The target is the chi subunit of DNA polymerase III from Roseateles, a small protein that in bacteria belongs to the clamp-loader assembly of the replication machinery. The chain shown may be only one domain of it. The binder is a 65-residue helical minibinder. Nothing here comes from the bench: structures are modelled, and each trial is judged by how convincing its computed interface looks.

Target sequence: MTEVTFYTGVPERLLYLCRLLRKAQRGGARVGVCGPEALLQRLDAKLWDFETAEFVPHGRVGGEGVDARFTPILLAETAQDLPHREMLLNVGPEMPAGFEEFQRVLEVVSQDPAQMQAGRRRYKQYEALGFAVKHHKVAA

Starting binder sequence: QSLSEKLVKEAKKLILKFYSELMENGAANNPEEFIKKVESLVKKSGGDKKLIKLLKKFKSFIESQ

The predicted pose of the binder on its target:
């Protein structure tokens, strides 16, 4: 059954997303990322340059030069377009359709009040559907 | 699309190809060929600092394998 984890109180959401993906990839996980196009574009760009010494190999599903079999992090607007079924990182404001097809779902909620409110709504949606939800408060 | 943007796309494709060979085969088929392609892209870069930084990082990654 899909396991859901919320990381809350995040001060720099975009950077935290990059660090979370790097940690998951270093741990051998294959991760699909879904959400709005504008955020995917910024995340894609940041992933190439947020670290000075290491790469986080990634690409858009169907992107030029992207081999989905061997690219550990894949980005798409819609979760159902993602071939990796180990982890789903949701960066959008809504609970993604098809999330139950993934082994794990990761949710990242910043300190922005609108994001906190949308995150609480998703948290309750997962709970109402009967999924176990783990909660990690990041900021001290 | 500028020449610099085209070269950055080419560099990113090369990085993903190298990584795909590592994942599929446990090693790159010909790491020296990747280094030669990196050096070629550096020459074509026209001093673009962001592109050169990306390429130097990739060269270090290749050599660490």
């Amino acid at each position: 059954m899909t396991e859901v984890t919320f990381y809350t109180g995040v001060p720099e959401r975009l950077l935290y997303l990059c660090r979370l993906l790097r940690k998951a990839q270093r741990g051998g996980a294959r991760v699909g990322v879904c959400g709005p196009e504008a955020l995917l574009q910024r995340l894609d760009a940041k992933l190439w340059d947020f670290e000075t010494a290491e790469f986080v190999p990634h690409g858009r599903v169907g992107g030029e030069g992207v081999d989905a079999r061997f690219t550990p992090i894949l980005l798409a607007e819609t979760a159902q377009d993602l071939p990796h079924r180990e982890m789903l990182l949701n960066v959008g404001p809504e609970m993604p359709a098809g999330f139950e097809e993934f082994q794990r779902v990761l949710e990242v909620v910043s300190q922005d009040p609108a994001q906190m409110q949308a995150g609480r709504r998703r948290y309750k949606q997962y709970e109402a559907l009967g999924f176990a939800v783990k909660h990690h408060k990041v900021a001290a | 699309q500028s020449l610099s943007e085209k070269l950055v796309k080419e560099a990113k494709k090369l990085i993903l190809k190298f990584y795909s060979e590592l994942m599929e085969n446990g090693a790159a088929n010909n790491p020296e060929e990747f280094i030669k392609k990196v050096e070629s892209l550096v020459k074509k870069s026209g001093g673009d600092k962001k592109l050169i930084k990306l390429l130097k990082k990739f060269k270090s990654f290749i050599e660490s394998q």

The site on the target combines a few helical residues (Q25, W48, D49) with two loop stretches, E51 to H58 and E64 to P72. It offers exposed aromatic rings (W48, F55, F70), prolines (P57, P72) and several acids (D49, E51, E54, E64, D67), with R69 as a positive neighbor.

The starting binder meets it with helices 1 and 3. On helix 1, K12, I15 and L16 lie against the target's W48, K13 pairs with E64, Y19 reaches Q25, P57 and P72, and S20, M23 and E24 touch F70. On helix 3, K57 grips the E51 to F55 stretch, while F58 and F61 rest on F55. This design is the first running best.

What happens when the binder takes E24F on helix 1 together with L54K and K57L on helix 3?

The trial ranks worse, and the starting design remains the running best. K57 had hydrogen-bonded to the backbone of the target's E51 and E54 and packed from T52 to F55; L57 keeps only A53. K54 makes hydrogen bonds to the backbone of W48, E51 and E54, where L54 had made only marginal contact. F24 still touches F70, as E24 did. Leucine's lack of a polar end at 57 is a plausible cost, though K54's new bonds leave the case unsettled.

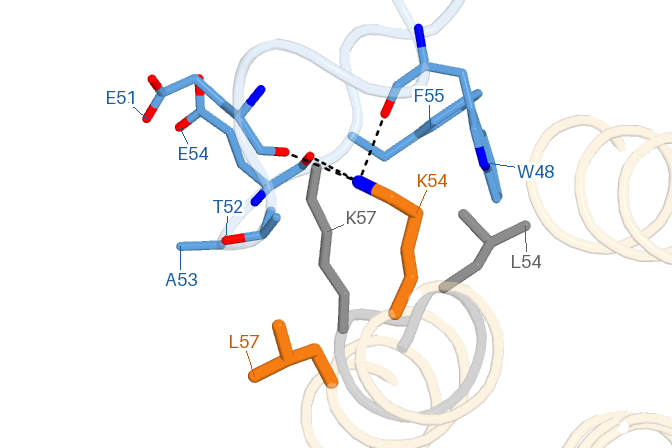
Close-up of K57L and L54K near target residues W48, E51, A53 and F55, with the old side chains gray, the new ones orange and the target's residues blue. Here and below, any dashes link polar atoms that lie close in one sampled model; the text counts only contacts that most of the models share.

How does the starting design respond to S20R on helix 1 with K57R and F61L on helix 3?

This combination is predicted to be harmless: it ranks about the same, and the running best is unchanged. R20 gains a salt bridge with the target's D67 but sits close to the like-charged R69. R57 hydrogen-bonds to the backbone of W48 and E51, much as K57 did with E51 and E54, and L61 still covers F55. Y19, meanwhile, loses its hydrogen bond to Q25. Arginine probably passes at 57 because it keeps lysine's positive charge.

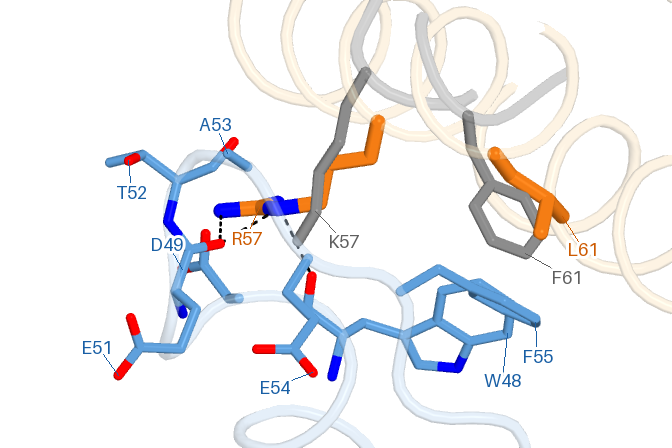
Close-up of K57R and F61L near target residues W48, D49, E51, E54 and F55.

What if K13R and Y19N on helix 1 are combined with K57Y on helix 3?

In silico the trial underperforms the running best, which stays in place. R13 still packs on the target's E64 but loses the salt bridge and the contact with G65. N19 gives up Q25 and P72, keeps P57 and adds F55. Y57 packs on W48, E54 and F55 and hydrogen-bonds to the backbone of E54 and V56, so position 57 is far from idle. One likely weakness is N19, a smaller side chain with no aromatic ring to lay against the prolines.

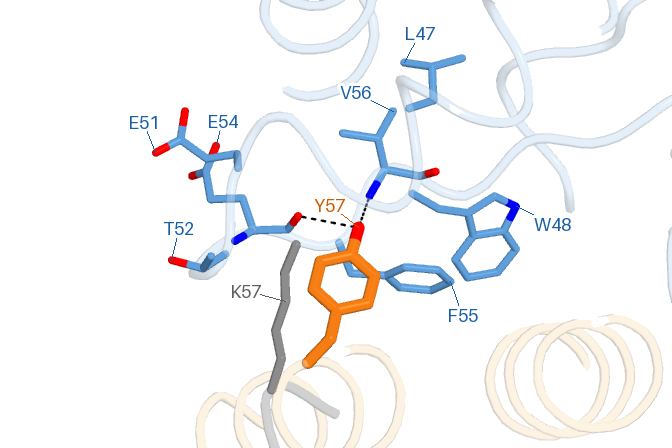
Close-up of K57Y near target residues W48, E54, F55 and V56.

What do I15F and S20M on helix 1 do alongside K57Y on helix 3?

They rank far worse as a set, so the starting design carries on. The model no longer places the binder with confidence, and no new contacts can be read. What was at stake is clear: I15 on the target's W48 and F55, S20 on F70, and K57 on the E51 to F55 stretch. Phenylalanine's extra bulk at 15 may be a problem, but the trial cannot separate the three edits.

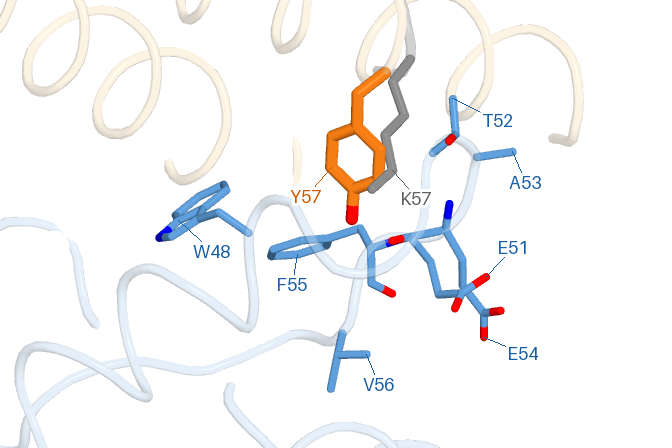
Close-up of K57Y near target residues W48, E51, E54, F55 and V56.

Can helix 1 take K13L and E24F together?

The pair is predicted to be harmful, ranking worse than the running best, which is kept. K13 had packed on the target's E64 and G65 and formed a salt bridge with E64; L13 merely packs on E64. F24 holds the contact with F70 that E24 had. The probable cost is at 13, where leucine has no charge to offer an acid.

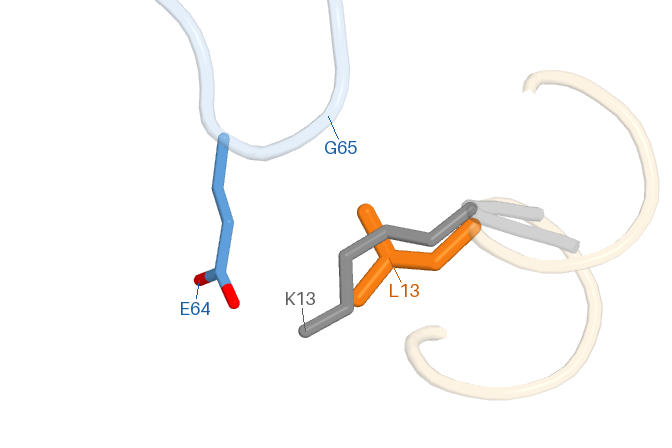
Close-up of K13L near target residues E64 and G65.

And K12L with Y19L, both on helix 1?

This trial ranks far worse, and the running best does not move. L12 stays on the target's W48, yet neighboring I15 loses its own contact there. L19 drops the hydrogen bond to Q25 and the packing on P72, keeping P57 and adding F55, while M23 picks up P72. The edits remove a positive charge and an aromatic ring, and either loss could matter; the size of the drop is more than the contacts explain.

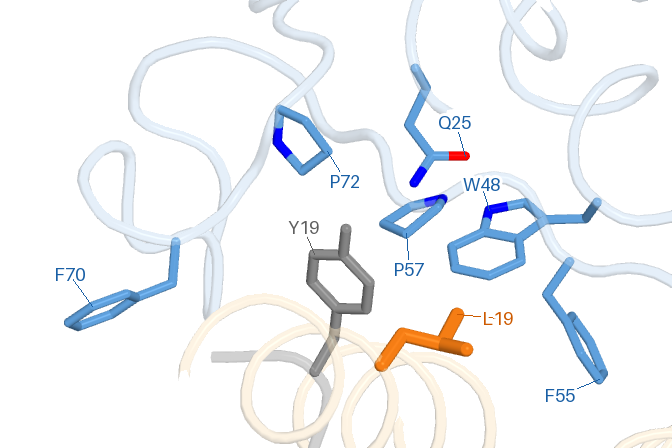
Close-up of Y19L near target residues Q25, F55, P57 and P72.

What follows from K12E and I15S on helix 1 with F61Y on helix 3?

A large predicted loss follows, and the starting design is retained. No trustworthy placement emerges, so only the old contacts can be discussed: K12 on the target's W48, I15 on W48 and F55, F61 on F55. Serine is small and polar, and so probably a poor cover for two aromatic rings. The reversed charge at 12 may add to the harm.

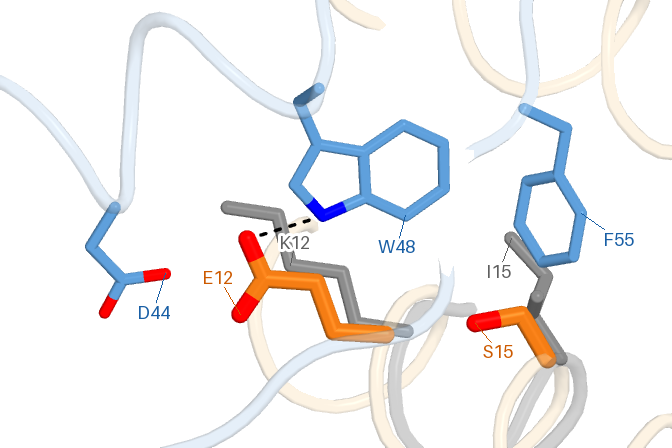
Close-up of I15S and K12E near target residues D44, W48 and F55.

Suppose helix 1 receives K12W, K13Q and E24L. How does it fare?

It ranks far worse, leaving the running best as it was. The predicted pose is too uncertain to interpret. Before the edits, K12 packed on the target's W48, K13 paired with E64 and E24 touched F70. Two positive charges vanish from a side of the binder that faces acids, which is a plausible part of the damage.

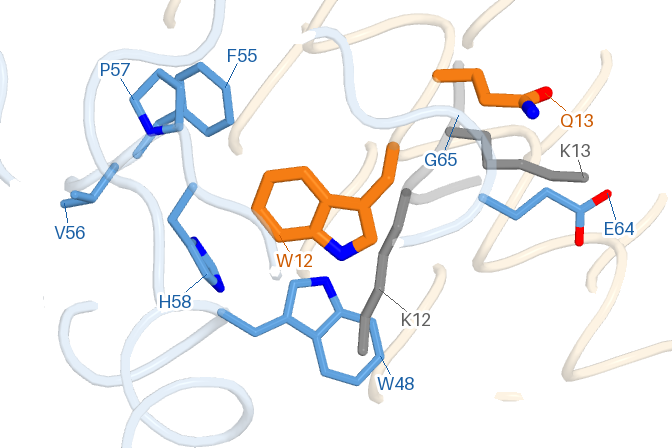
Close-up of K12W and K13Q near target residues W48, F55, E64 and G65.

What is the effect of L16T on helix 1 with L54E and F61L on helix 3?

The effect is predicted to be strongly harmful, so the starting design still leads. Again the model finds no placement it trusts. L16 had packed on the target's W48 and P57, and threonine, shorter and more polar, is likely a weaker partner for them. L54 had only grazed W48 and F55. F61L was also part of the earlier set that ranked about the same, which makes it a less obvious suspect.

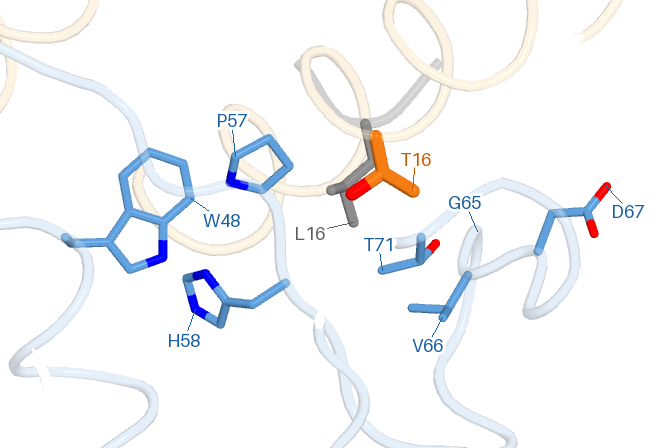
Close-up of L16T near target residues W48, P57, G65 and V66.

How does the binder fare with K12F and E24F on helix 1 and K57E on helix 3?

It fares far worse in the ranking, and the running best stands. F12 still packs on the target's W48 and F24 on F70. E57, however, touches only A53, without K57's hydrogen bonds to the backbone of E51 and E54. Y19 trades Q25 for F55, L16 trades P57 for V66, and S20 leaves F70. The lost positive charge at 12 is one plausible cost, but the blame cannot be divided among the edits.

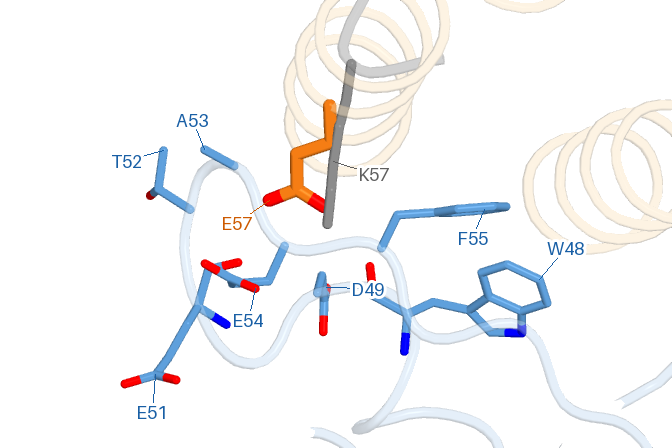
Close-up of K57E near target residues W48, E51, A53, E54 and F55.

What about Y19E on helix 1 with L54I on helix 3?

The pair underperforms by a wide margin in silico, and the running best is untouched. No confident arrangement survives to inspect. Y19 had hydrogen-bonded to the target's Q25 and packed on P57 and P72; glutamate, charged and without a ring, probably cannot replace that packing. L54I is a mild change at a position that had made only slight contact.

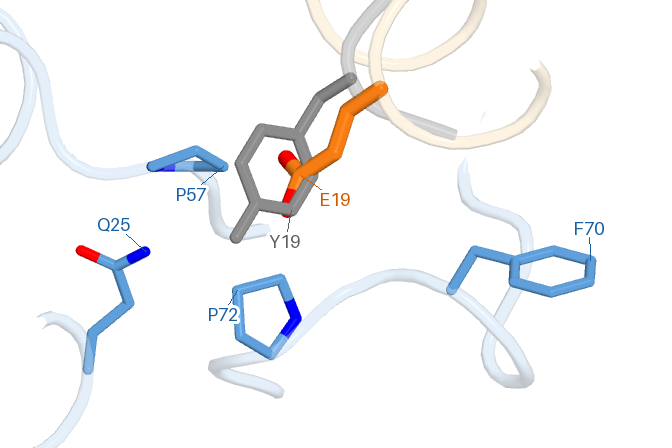
Close-up of Y19E near target residues Q25, P57, F70 and P72.

Do K12L and E24Y, both on helix 1, improve matters?

No, they rank worse, and the starting design remains the one to beat. L12 packs on the target's W48 and Y24 on F70, so both edited positions keep their partners. The changes appear next door: I15 and L16 both lose W48, and L16 swaps P57 for V66. Losing the charge at 12 may contribute, though the contacts do not show how.

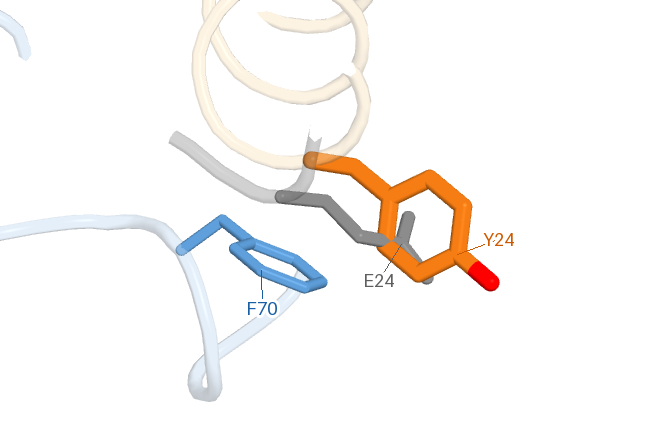
Close-up of E24Y near target residue F70.

What do K12R and I15M do on helix 1?

Together they are predicted to be helpful: the trial ranks better, and both edits are carried forward in a new running best. R12 packs on the target's W48, as K12 did. M15 keeps F55 but loses W48, which F58 now touches. Y19 gives up its hydrogen bond to Q25 and gains F55, while L16 exchanges P57 for G65. Arginine preserves the positive charge and methionine the greasy character, which may be why the pair is accepted; neither edit was tried alone.

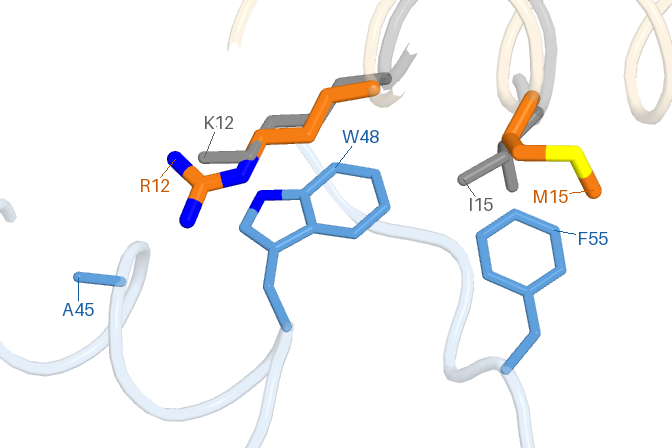
Close-up of I15M and K12R near target residues W48 and F55.

Starting from that design, what do K13R on helix 1 and F58Y and F61I on helix 3 change?

In rank, almost nothing: the trial is level with the running best, which is kept. R13 stays on the target's E64, and I61 stays on F55. Y58 loses steady contact, where F58 had packed on W48 and F55. Elsewhere R12 gains a salt bridge with D49, E24 gains one with R69, and M15 regains W48, while Y19 loses P72. Gains and losses may simply offset each other.

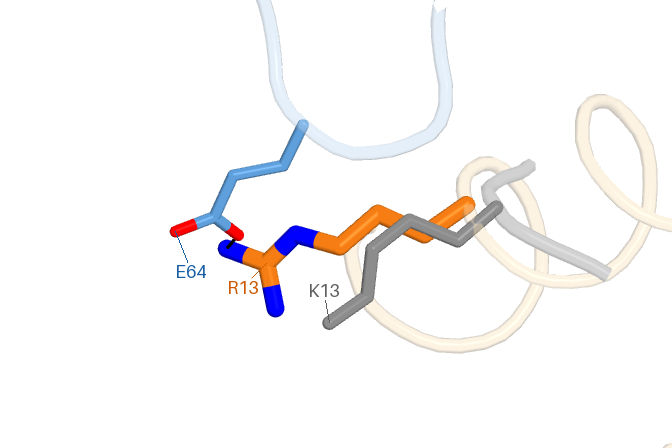
Close-up of K13R near target residue E64.

What if helix 1 takes R12I and K13N while helix 3 takes F58M?

The result ranks far worse, so the running best keeps R12, K13 and F58. The contacts look deceptively healthy: I12 packs on the target's W48, N13 hydrogen-bonds to E64, and M58 still touches F55, though not W48. Y19 does lose F55, and K57 loses A53. The likeliest common thread is the removal of two positive charges facing an acidic surface.

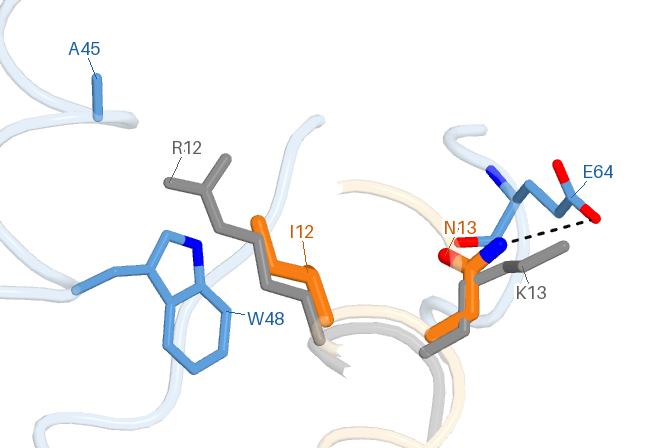
Close-up of K13N and R12I near target residues W48 and E64.

What comes of A27S in a loop with K53S and K57E on helix 3?

The set outperforms the running best in silico, and all three edits are carried forward. The contacts do not explain why. Positions 27 and 53 have no steady contact with the target before or after. E57 gives up K57's hydrogen bonds to the backbone of W48, E51 and E54, and its packing on F55, keeping only A53 and E54. L54 gains W48 and L16 regains P57, but L16 loses G65 and F58 loses W48.

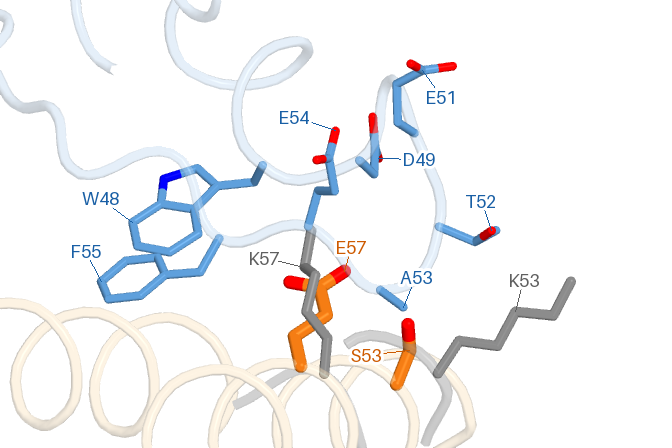
Close-up of K57E and K53S near target residues W48, E51, A53, E54 and F55.

How does this design take L16D and S20E on helix 1 with E57Q on helix 3?

Badly, by prediction: it ranks far worse, and the running best is kept. The binder moves to a different place on the target, where D16 hydrogen-bonds to Q111, E20 forms a salt bridge with K137 and packs on H135, and Q57 touches P113. L16 had packed on W48, F55 and P57, and a charged aspartate is probably unsuited to that greasy surface.

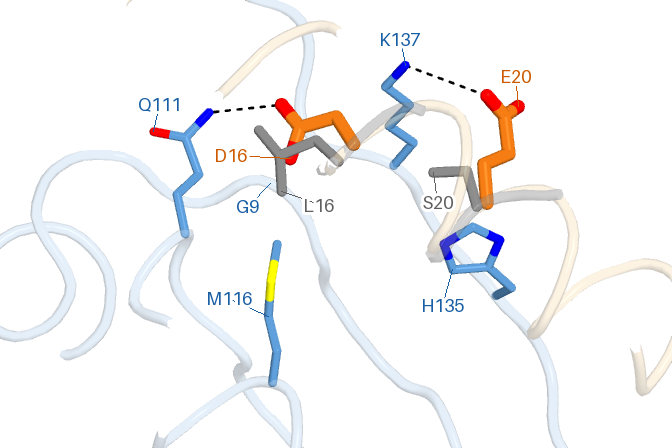
Close-up of L16D and S20E, with the old binder laid onto the new pose, near target residues Q111, H135 and K137.

What happens with K17L on helix 1 and E57K and S60V on helix 3?

The trial ranks better, and its three edits join the running best. L17 packs on the target's G65, which K17 had only grazed. K57 returns with hydrogen bonds to the backbone of W48 and E51 and packing from T52 to F55, and V60 lightly touches A53. L16 gains G65 but loses P57, and K13 loses its salt bridge with E64. The wider reach of K57 probably helps, though three edits share the credit.

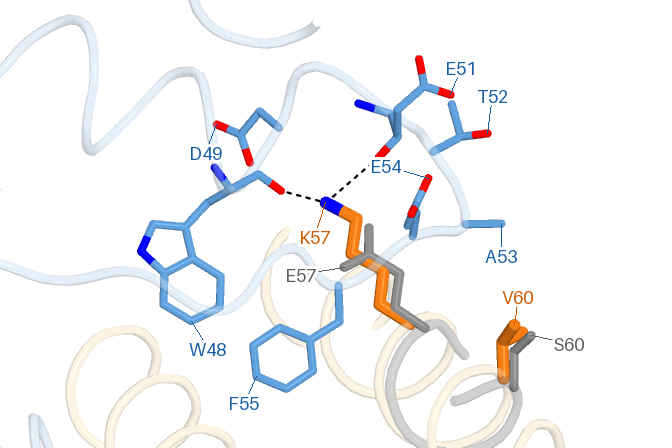
Close-up of E57K and S60V near target residues W48, E51, T52, A53, E54 and F55.

That last design is the overall best, and it is predicted to rank far better than the start. It differs by K12R, I15M, K17L, A27S, K53S and S60V; position 57 is lysine again.

Final binder sequence: QSLSEKLVKEARKLMLLFYSELMENGSANNPEEFIKKVESLVKKSGGDKKLISLLKKFKVFIESQ

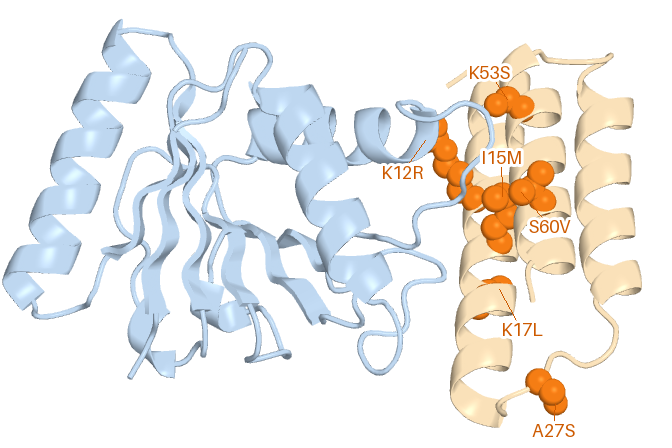
The whole final complex, with the target pale blue, the binder pale orange and the side chains that differ from the start shown as orange spheres.

What does this target want from a binder? Every trial combined edits, so these lessons are what the predictions favor, not proven rules.

On helix 1, position 12 favors a long, positively charged side chain over W48. Arginine appears in the better designs, while every set with a neutral or acidic replacement ranks worse or far worse. Position 13 likewise favors lysine or arginine near E64. Position 15 favors a flexible, greasy side chain: methionine does well in company, while the sets with phenylalanine or serine do not. Leucine at 16 and tyrosine at 19 look worth keeping against W48, F55 and the prolines, since every set that replaces either one loses rank. E24 is also best left alone: aromatic or greasy replacements keep or could seek F70, yet no set containing one improves, and in the final model E24 pairs with R69.

On helix 3, position 57 favors a long, positive side chain that can hydrogen-bond to the backbone around W48 and E51. The evidence is mixed, because glutamate appears in one set that improves and one that fails badly. L54 is best kept greasy, and position 61 needs a greasy partner for F55, with phenylalanine the safest choice.

The main things to avoid are acids or small polar residues facing W48 and F55, and the loss of positive charge opposite E64. A surviving contact is no guarantee either: several sets kept theirs and still ranked far worse.